The surface covered here belongs to a DUF1287 domain-containing protein from the Terrabacteria group. It consists mostly of two loop regions, one bearing an exposed tyrosine, the other mixing acidic and hydrophobic side chains, with a helix alongside. Our binder is a nanobody, numbered sequentially rather than by an antibody scheme.

Target sequence: MAAVRAYVATKPKYRSAYYAGGYPDDGYGVCTDVVAFGMRDAGYDLRQLVADDIAAHPDWYGVEVPDADIDFRRVPNLDVYLAHNAISLTTDPQDTTQWKGGDIVVYENHIGVVSDRRNARNVPLLIHHSGATQRQYEEDVLASFPQRIVGHYRIS

Starting nanobody: QVQLQESGGGLVQTGGSLRLSCKASGRSFDDLNMAWSRQAPGKQREFVASIEAKGGTTYYSGSVKGRFTVSRDNAKETVYLQMNDLKPEDSAVYYCAARELYSKYSIRPLKIYWGRGTQVTVSS

This is the structural model for those sequences.
């Protein structure tokens, strides 16, 4: 939680850019980078972990020409990675007690980190980076984000 | 716009070695990430190995790791697959694939270019 909040406190700007070395270093990023930086601070190199998983299980992924610097920054690849390497949980945001701060939520074309803060109805907030016009990175949009939740994962 | 020609396939006995080559043309080879895939009859195409343009990082499927080596020679615009300790289950059509490097300004998936394939048959 703290690392994810520290990252979004830098107020990264949204840009779909390619980085040698994979991790953005110029104040820009996309939704997957929130997850990647949070995990790196916790001691997990998601860039390497996804690259290794693609090499070990190419039939799980649709990646024909691997690129370690981008594959971990694509939502579909992270969904596959987490489905095989994390604990899968409810995708119903109204199961409010099943969602905990630090969980990862995957939407059809978006990803974010579940907050330990909750609204008045006990639904967690979402820590995420959804686009260029975003002004707040921790928002009450877990249940209302305009895409279907396709995965809910916990690293343990 | 990228053209790929594989060569080096053939018949080899179990335990043998074979070296595949793939010549690339039409774009700067230094800007191509290169890969090998294979397809056996009745099976889906599967990833075998790849080598990145920058830094030369290599990837191997678990089924070939330790037996196969991918390499590239930028001066000859060619990627190689050295296949050692061949097994009957390695029999397949082997395809060369290429993808251009992403620009700094876009990560939209780019087109993958494919070769025509070369047959490798490993007899028992």

At the outset, the nanobody's CDR3 reaches the target's Tyr18, Val65 and Ile70, while framework and CDR2 residues cover Pro66 and the helix at Ala55 and Pro58. Nothing here has been tested at the bench: all structures and effects on binding are computed. Each trial is compared with the working design, the best so far.

## Trial 1: Asn33 and Lys104

We begin with Asn33 to His and Lys104 to Met. Asn33 grazes the target's Val65 to Asp67. Lys104 sits near the target's like-charged Arg15, forms a salt bridge with Asp26 and hydrogen-bonds to Tyr18, backbone to backbone. The predicted effect is strongly negative, and no reliable pose emerges. Losing the salt bridge may matter, but we cannot separate the substitutions.

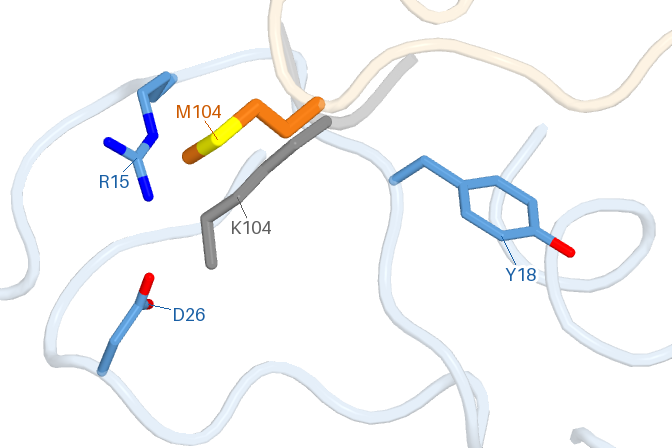
Lys104 to Met, with the old side chain gray, the new one orange, and the target's Arg15, Tyr18 and Asp26 blue. Throughout, dashed lines are the polar contacts of just the one model drawn; a bond that most other predictions lack is treated as absent in the text.

## Trial 2: Ala35

Ala35 to Val changes a CDR1 residue resting against the target's Val65. This is predicted to be severely damaging, leaving the binding mode uncertain. Perhaps there is room for only a methyl group.

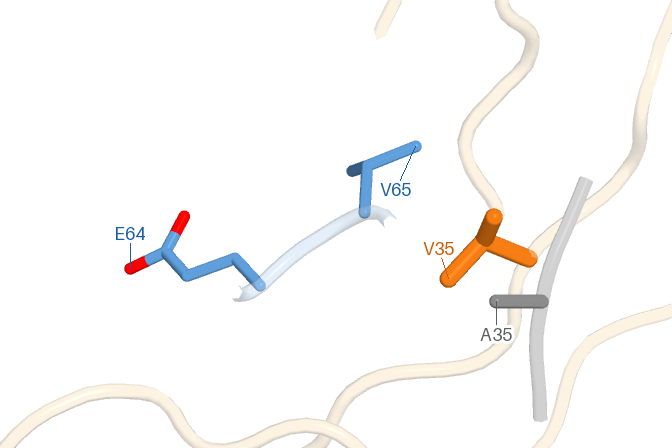
Ala35 to Val beside the target's Glu64 and Val65.

## Trial 3: Tyr102

Tyr102 to Arg replaces a CDR3 ring that lies against the target's Tyr18 and hydrogen-bonds to Arg74. The variant underperforms badly in silico and finds no convincing pose. A positive charge probably suits neither the hydrophobic contact nor the neighboring arginine.

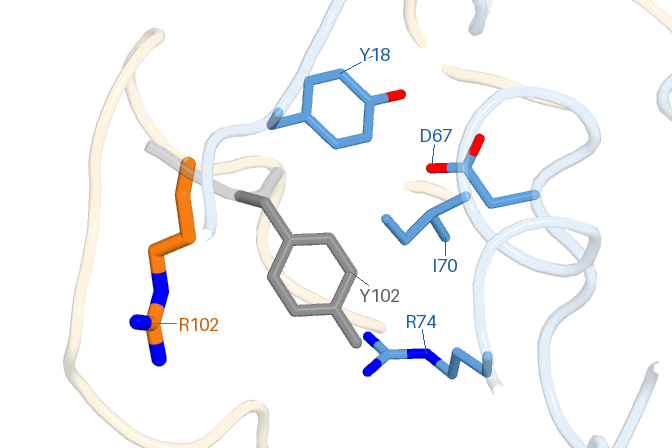
Tyr102 to Arg, overlaid on the earlier pose, with the target's Tyr18, Ile70 and Arg74.

## Trial 4: Ile107

Next comes Ile107 to Tyr. The isoleucine contacts the target's Ser16, Ala17, Tyr18 and Ile70, and its backbone hydrogen-bonds to Arg74. The predicted effect is sharply negative, with no dependable placement. A long, rigid ring may not fit this spot.

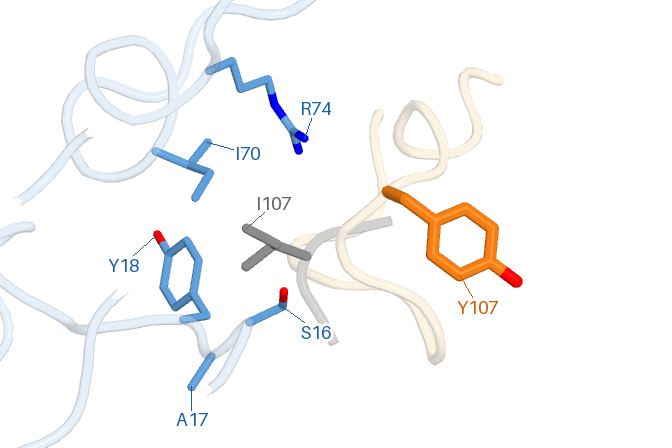
Ile107 to Tyr, overlaid on the earlier pose, with the target's Ser16 to Tyr18, Ile70 and Arg74.

## Trial 5: Ala97 and Tyr105

Ala97 to Ser and Tyr105 to Trp alter residues that only brush the target's Val65 and Ser16, respectively. Together they are predicted to be highly damaging, and the pose is unresolved. Such faint contacts do not explain the result.

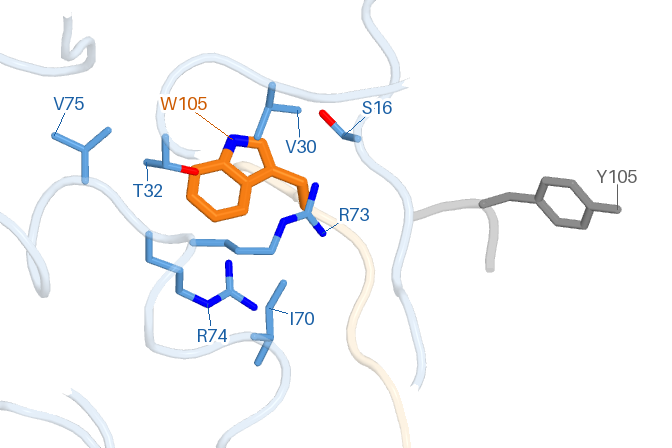
Tyr105 to Trp, overlaid on the earlier pose, near the target's Ser16, Ile70 and Arg74.

## Trial 6: Ala97 and Tyr102

Now we try Ala97 to Val, at the fringe of the target's Val65, and Tyr102 to Val, against its Tyr18 and Arg74. The pair underperforms in silico. Val97 meets Val65, Val102 spans Tyr18 to Ala20, and CDR3 gains backbone bonds to that loop. However, the binder's Tyr59 and Arg99 lose hydrogen bonds to the target's backbone, which may outweigh those gains.

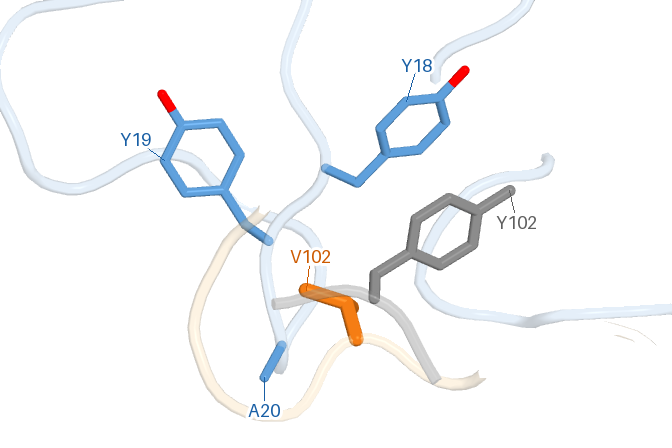
Tyr102 to Val, with the old binder overlaid on the new pose, beside the target's Tyr18, Tyr19 and Ala20.

## Trial 7: Tyr102 and Ser106

Tyr102 to Ile again replaces the ring by the target's Tyr18 and Arg74, while Ser106 to Lys changes a residue skimming Ser16. The combination is predicted to be advantageous and becomes the working design.

The pose shifts. Ile102 nestles against the target's Tyr18, Tyr19, Ala20 and Ile70, and Lys106 pairs its backbone with that of Tyr18. The binder's Gly62 gains a backbone hydrogen bond to Asp59. Its Glu52 escapes the like-charged Asp67, though Glu52 and Tyr59 both lose bonds to Ala68. Bridging the two target loops with a hydrophobic side chain plausibly helps, but neither substitution is tested alone.

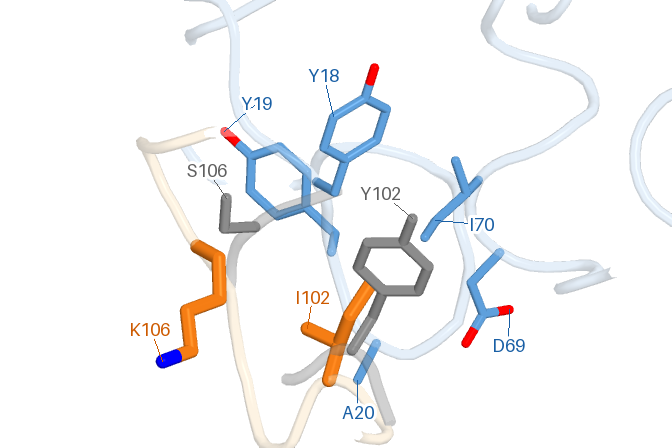
Tyr102 to Ile and Ser106 to Lys, with the old binder overlaid on the new pose, beside the target's Tyr18 to Ala20 and Ile70.

## Trial 8: Arg99 and Ile102

Arg99 to Lys accompanies Ile102 to Pro, at that bridging position. Arg99 lies against the target's Val65 and Ile70, near the like-charged Arg74, and hydrogen-bonds to the Val65 backbone. The predicted effect is negative. Lys99 forms a salt bridge with Asp67 but lacks the backbone bond, and Pro102 touches only Tyr18. Both, along with the binder's Leu110, let go of Ile70, a likely cost.

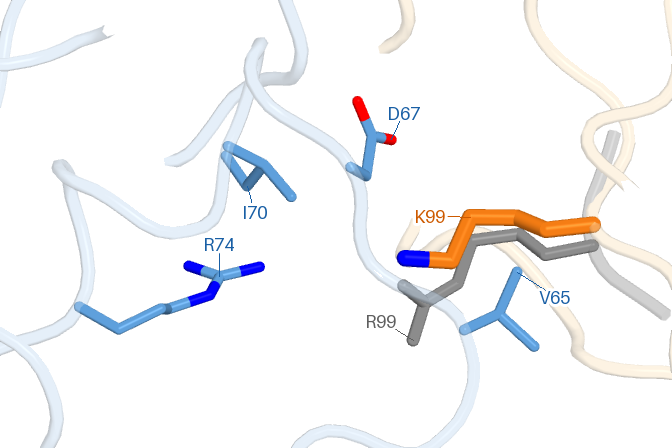
Arg99 to Lys among the target's Val65, Asp67, Ile70 and Arg74.

## Trial 9: Ala35 and Leu110

Ala35 to Gln and Leu110 to Met change residues touching the target's Val65 and Ile70, respectively. The variant underperforms heavily in silico, without a trustworthy pose. Crowding at position 35 would agree with the valine result, although methionine could also contribute.

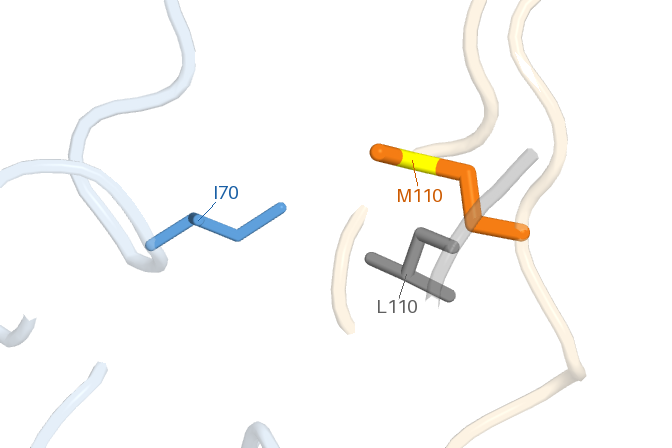
Leu110 to Met, overlaid on the earlier pose, beside the target's Ile70.

## Trial 10: Lys104

Consider Lys104 to Arg. In the working design, this lysine hydrogen-bonds to the target's Ala20, backbone to backbone. The substitution is predicted to be very damaging. Arginine makes a salt bridge with Asp25, but the backbone bond disappears, suggesting that the loop's placement matters more than an added charge pair.

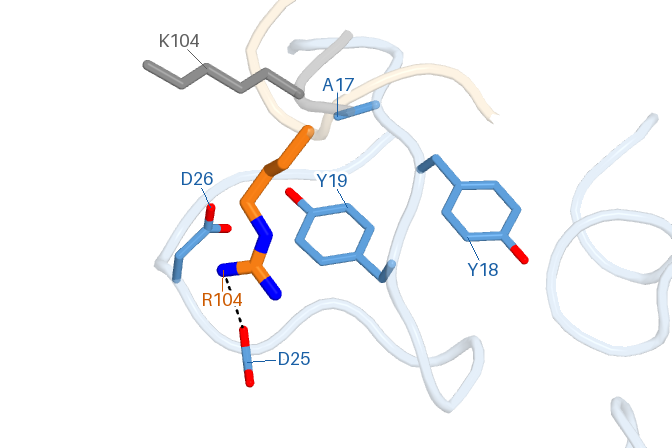
Lys104 to Arg, with the old binder overlaid on the new pose, near the target's Tyr18, Tyr19, Asp25 and Asp26.

## Trial 11: Lys104

Lys104 to Leu puts a hydrophobic residue at the same backbone contact with the target's Ala20. The predicted effect is strongly negative, and no pose is credible. Methionine, arginine and leucine have all appeared in much poorer designs, so neither charge nor chain length alone seems to explain the preference for lysine.

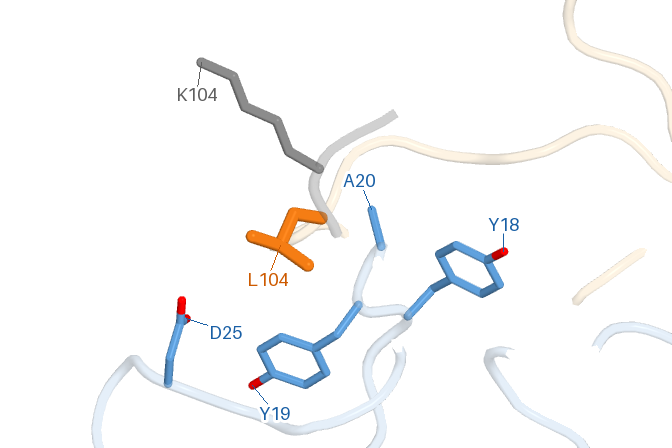
Lys104 to Leu near the target's Tyr18 to Ala20 and Asp25.

## Trial 12: Arg99

Here Arg99 to Lys stands alone, at the contact with the target's Val65 and Ile70. It underperforms by a wide margin in silico, with no settled pose. Since the charge is kept, arginine's reach and hydrogen bonding probably matter. Why the loss was milder alongside Pro102 is unclear.

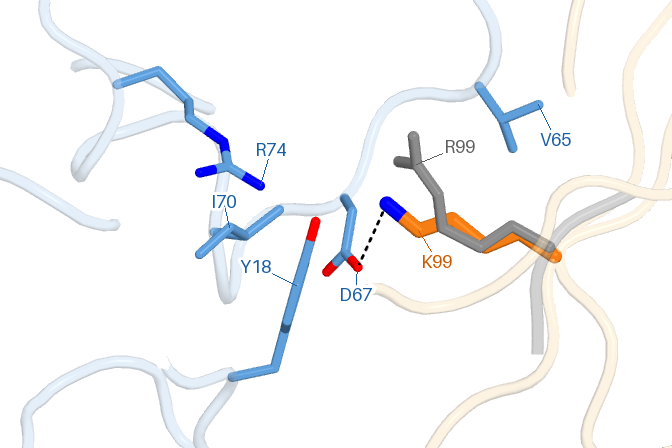
Arg99 to Lys with the target's Tyr18, Val65, Asp67, Ile70 and Arg74.

## Trial 13: Tyr59

Tyr59 to Val shrinks a CDR2 residue lying against the target's Ile54, Ala55 and Pro66. It outperforms the working design in silico and is carried forward. Val59 contacts Ala55 and Pro58. The binder's Pro109 now meets Tyr18, while its Leu110 leaves Ile70. A compact side chain may sit more comfortably on the helix, especially as the tyrosine had already lost its hydrogen bond.

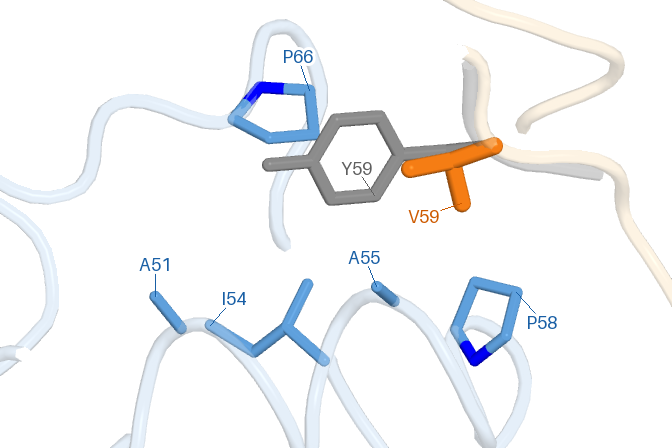
Tyr59 to Val with the target's Ile54, Ala55, Pro58 and Pro66.

## Trial 14: Ile107

Ile107 to Phe changes a residue that now only skirts the target's Arg15 to Ala17. The prediction is that this is severely damaging, and the binder cannot be placed reliably. The sparse contacts offer no explanation, though both aromatic replacements here fare poorly.

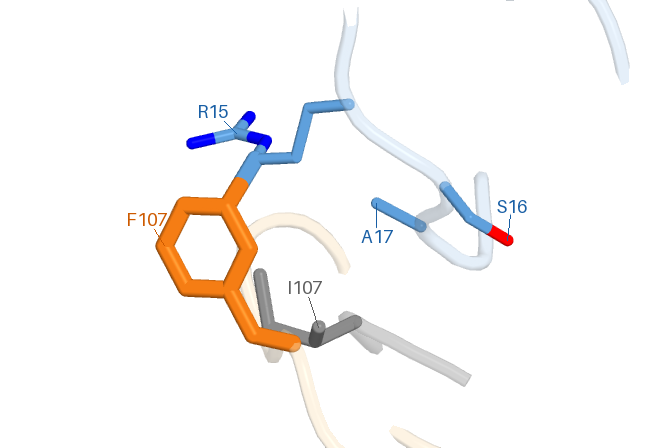
Ile107 to Phe beside the target's Arg15, Ser16 and Ala17.

## Trial 15: Ile102 and Ile112

We combine Ile102 to Phe with Ile112 to His. Ile102 links the target's Tyr18 loop to Ile70, and Ile112 rests on Val65. The predicted effect is steeply negative, with the pose left in doubt. Either extra bulk at 102 or polarity at 112 could be responsible.

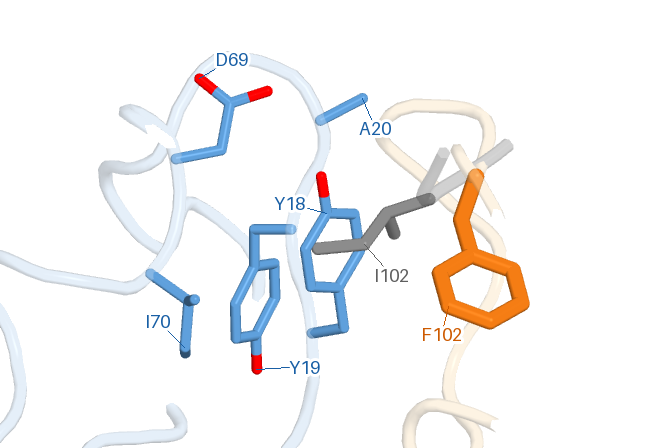
Ile102 to Phe among the target's Tyr18 to Ala20, Asp69 and Ile70.

## Trial 16: Asn33

Asn33 to Phe enlarges a residue in glancing contact with the target's Val65 to Asp67. In silico, it underperforms greatly and yields no clear pose. Histidine here also belonged to a much poorer design, so there may be too little space for a ring.

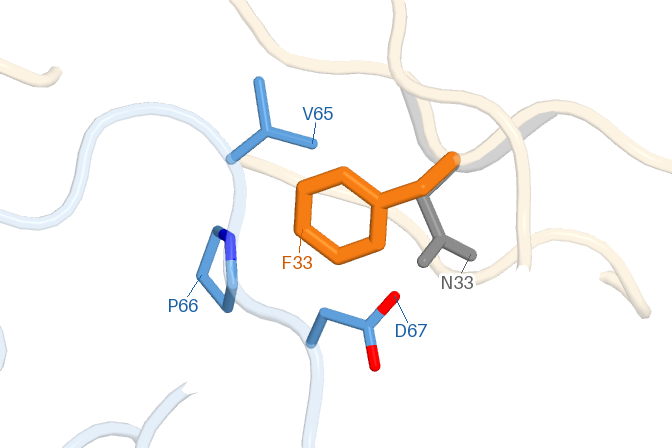
Asn33 to Phe, overlaid on the earlier pose, beside the target's Val65, Pro66 and Asp67.

## Trial 17: Ser50 and Pro109

Ser50 to Gly and Pro109 to Met replace residues touching the target's Pro66 and Tyr18, respectively. The pair is predicted to be highly damaging. Neither new residue keeps a stable contact. Despite some gains around Pro66 and Asp67, the binder's Ile102 loses Tyr19 and Ala20, and its Arg99 loses Ile70. Removing proline may loosen CDR3, but glycine could share the blame.

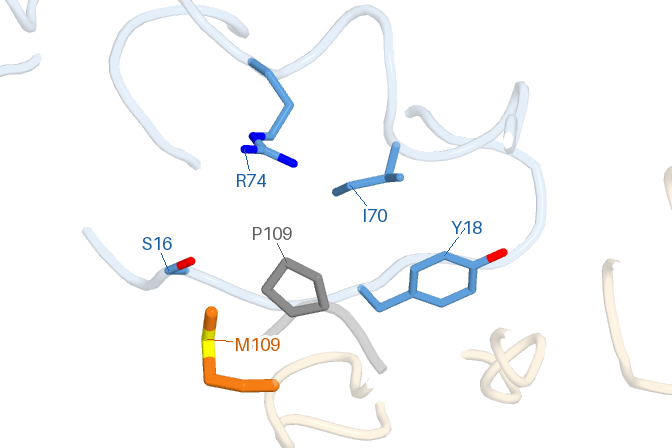
Pro109 to Met near the target's Ser16, Tyr18, Ile70 and Arg74.

## What this target wants

The best design carries Tyr59 to Val, Tyr102 to Ile and Ser106 to Lys. It outperforms the starting nanobody in silico, and its predicted interface is moderately confident.

Final nanobody: QVQLQESGGGLVQTGGSLRLSCKASGRSFDDLNMAWSRQAPGKQREFVASIEAKGGTTVYSGSVKGRFTVSRDNAKETVYLQMNDLKPEDSAVYYCAARELISKYKIRPLKIYWGRGTQVTVSS

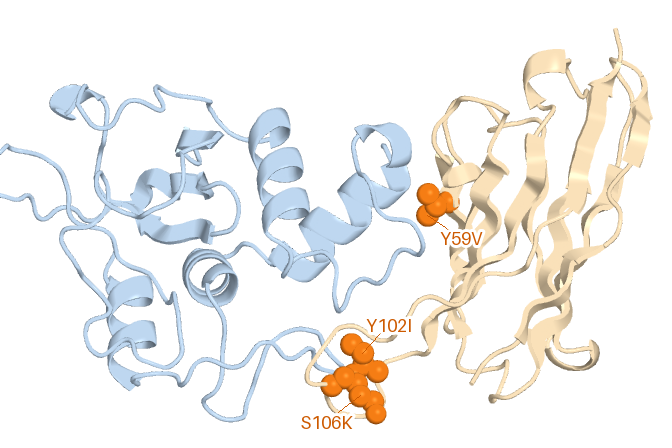
The final complex, with the target pale blue, the binder pale orange, and side chains that differ from the start as orange spheres.

At the target's Tyr18 loop, the predictions favor a branched hydrophobic isoleucine at binder position 102, reaching across to Ile70, and backbone hydrogen bonds from Lys104 and Lys106. Ile102 and Lys106 are supported as a pair, and the binder's Tyr105 and Pro109 add packing.

Around the target's Val65, they favor a small Ala35, a hydrophobic Ile112 and arginine at 99 to reach the backbone. On the helix, they favor compact valine at 59. The binder's Arg45, Phe47 and Trp114, never varied, supply a salt bridge and packing around Glu64, Pro58 and Pro66.

They argue against rings at binder positions 33 and 107, larger residues at 35, arginine at 102, and replacing Arg99 or Lys104, even when the charge is preserved.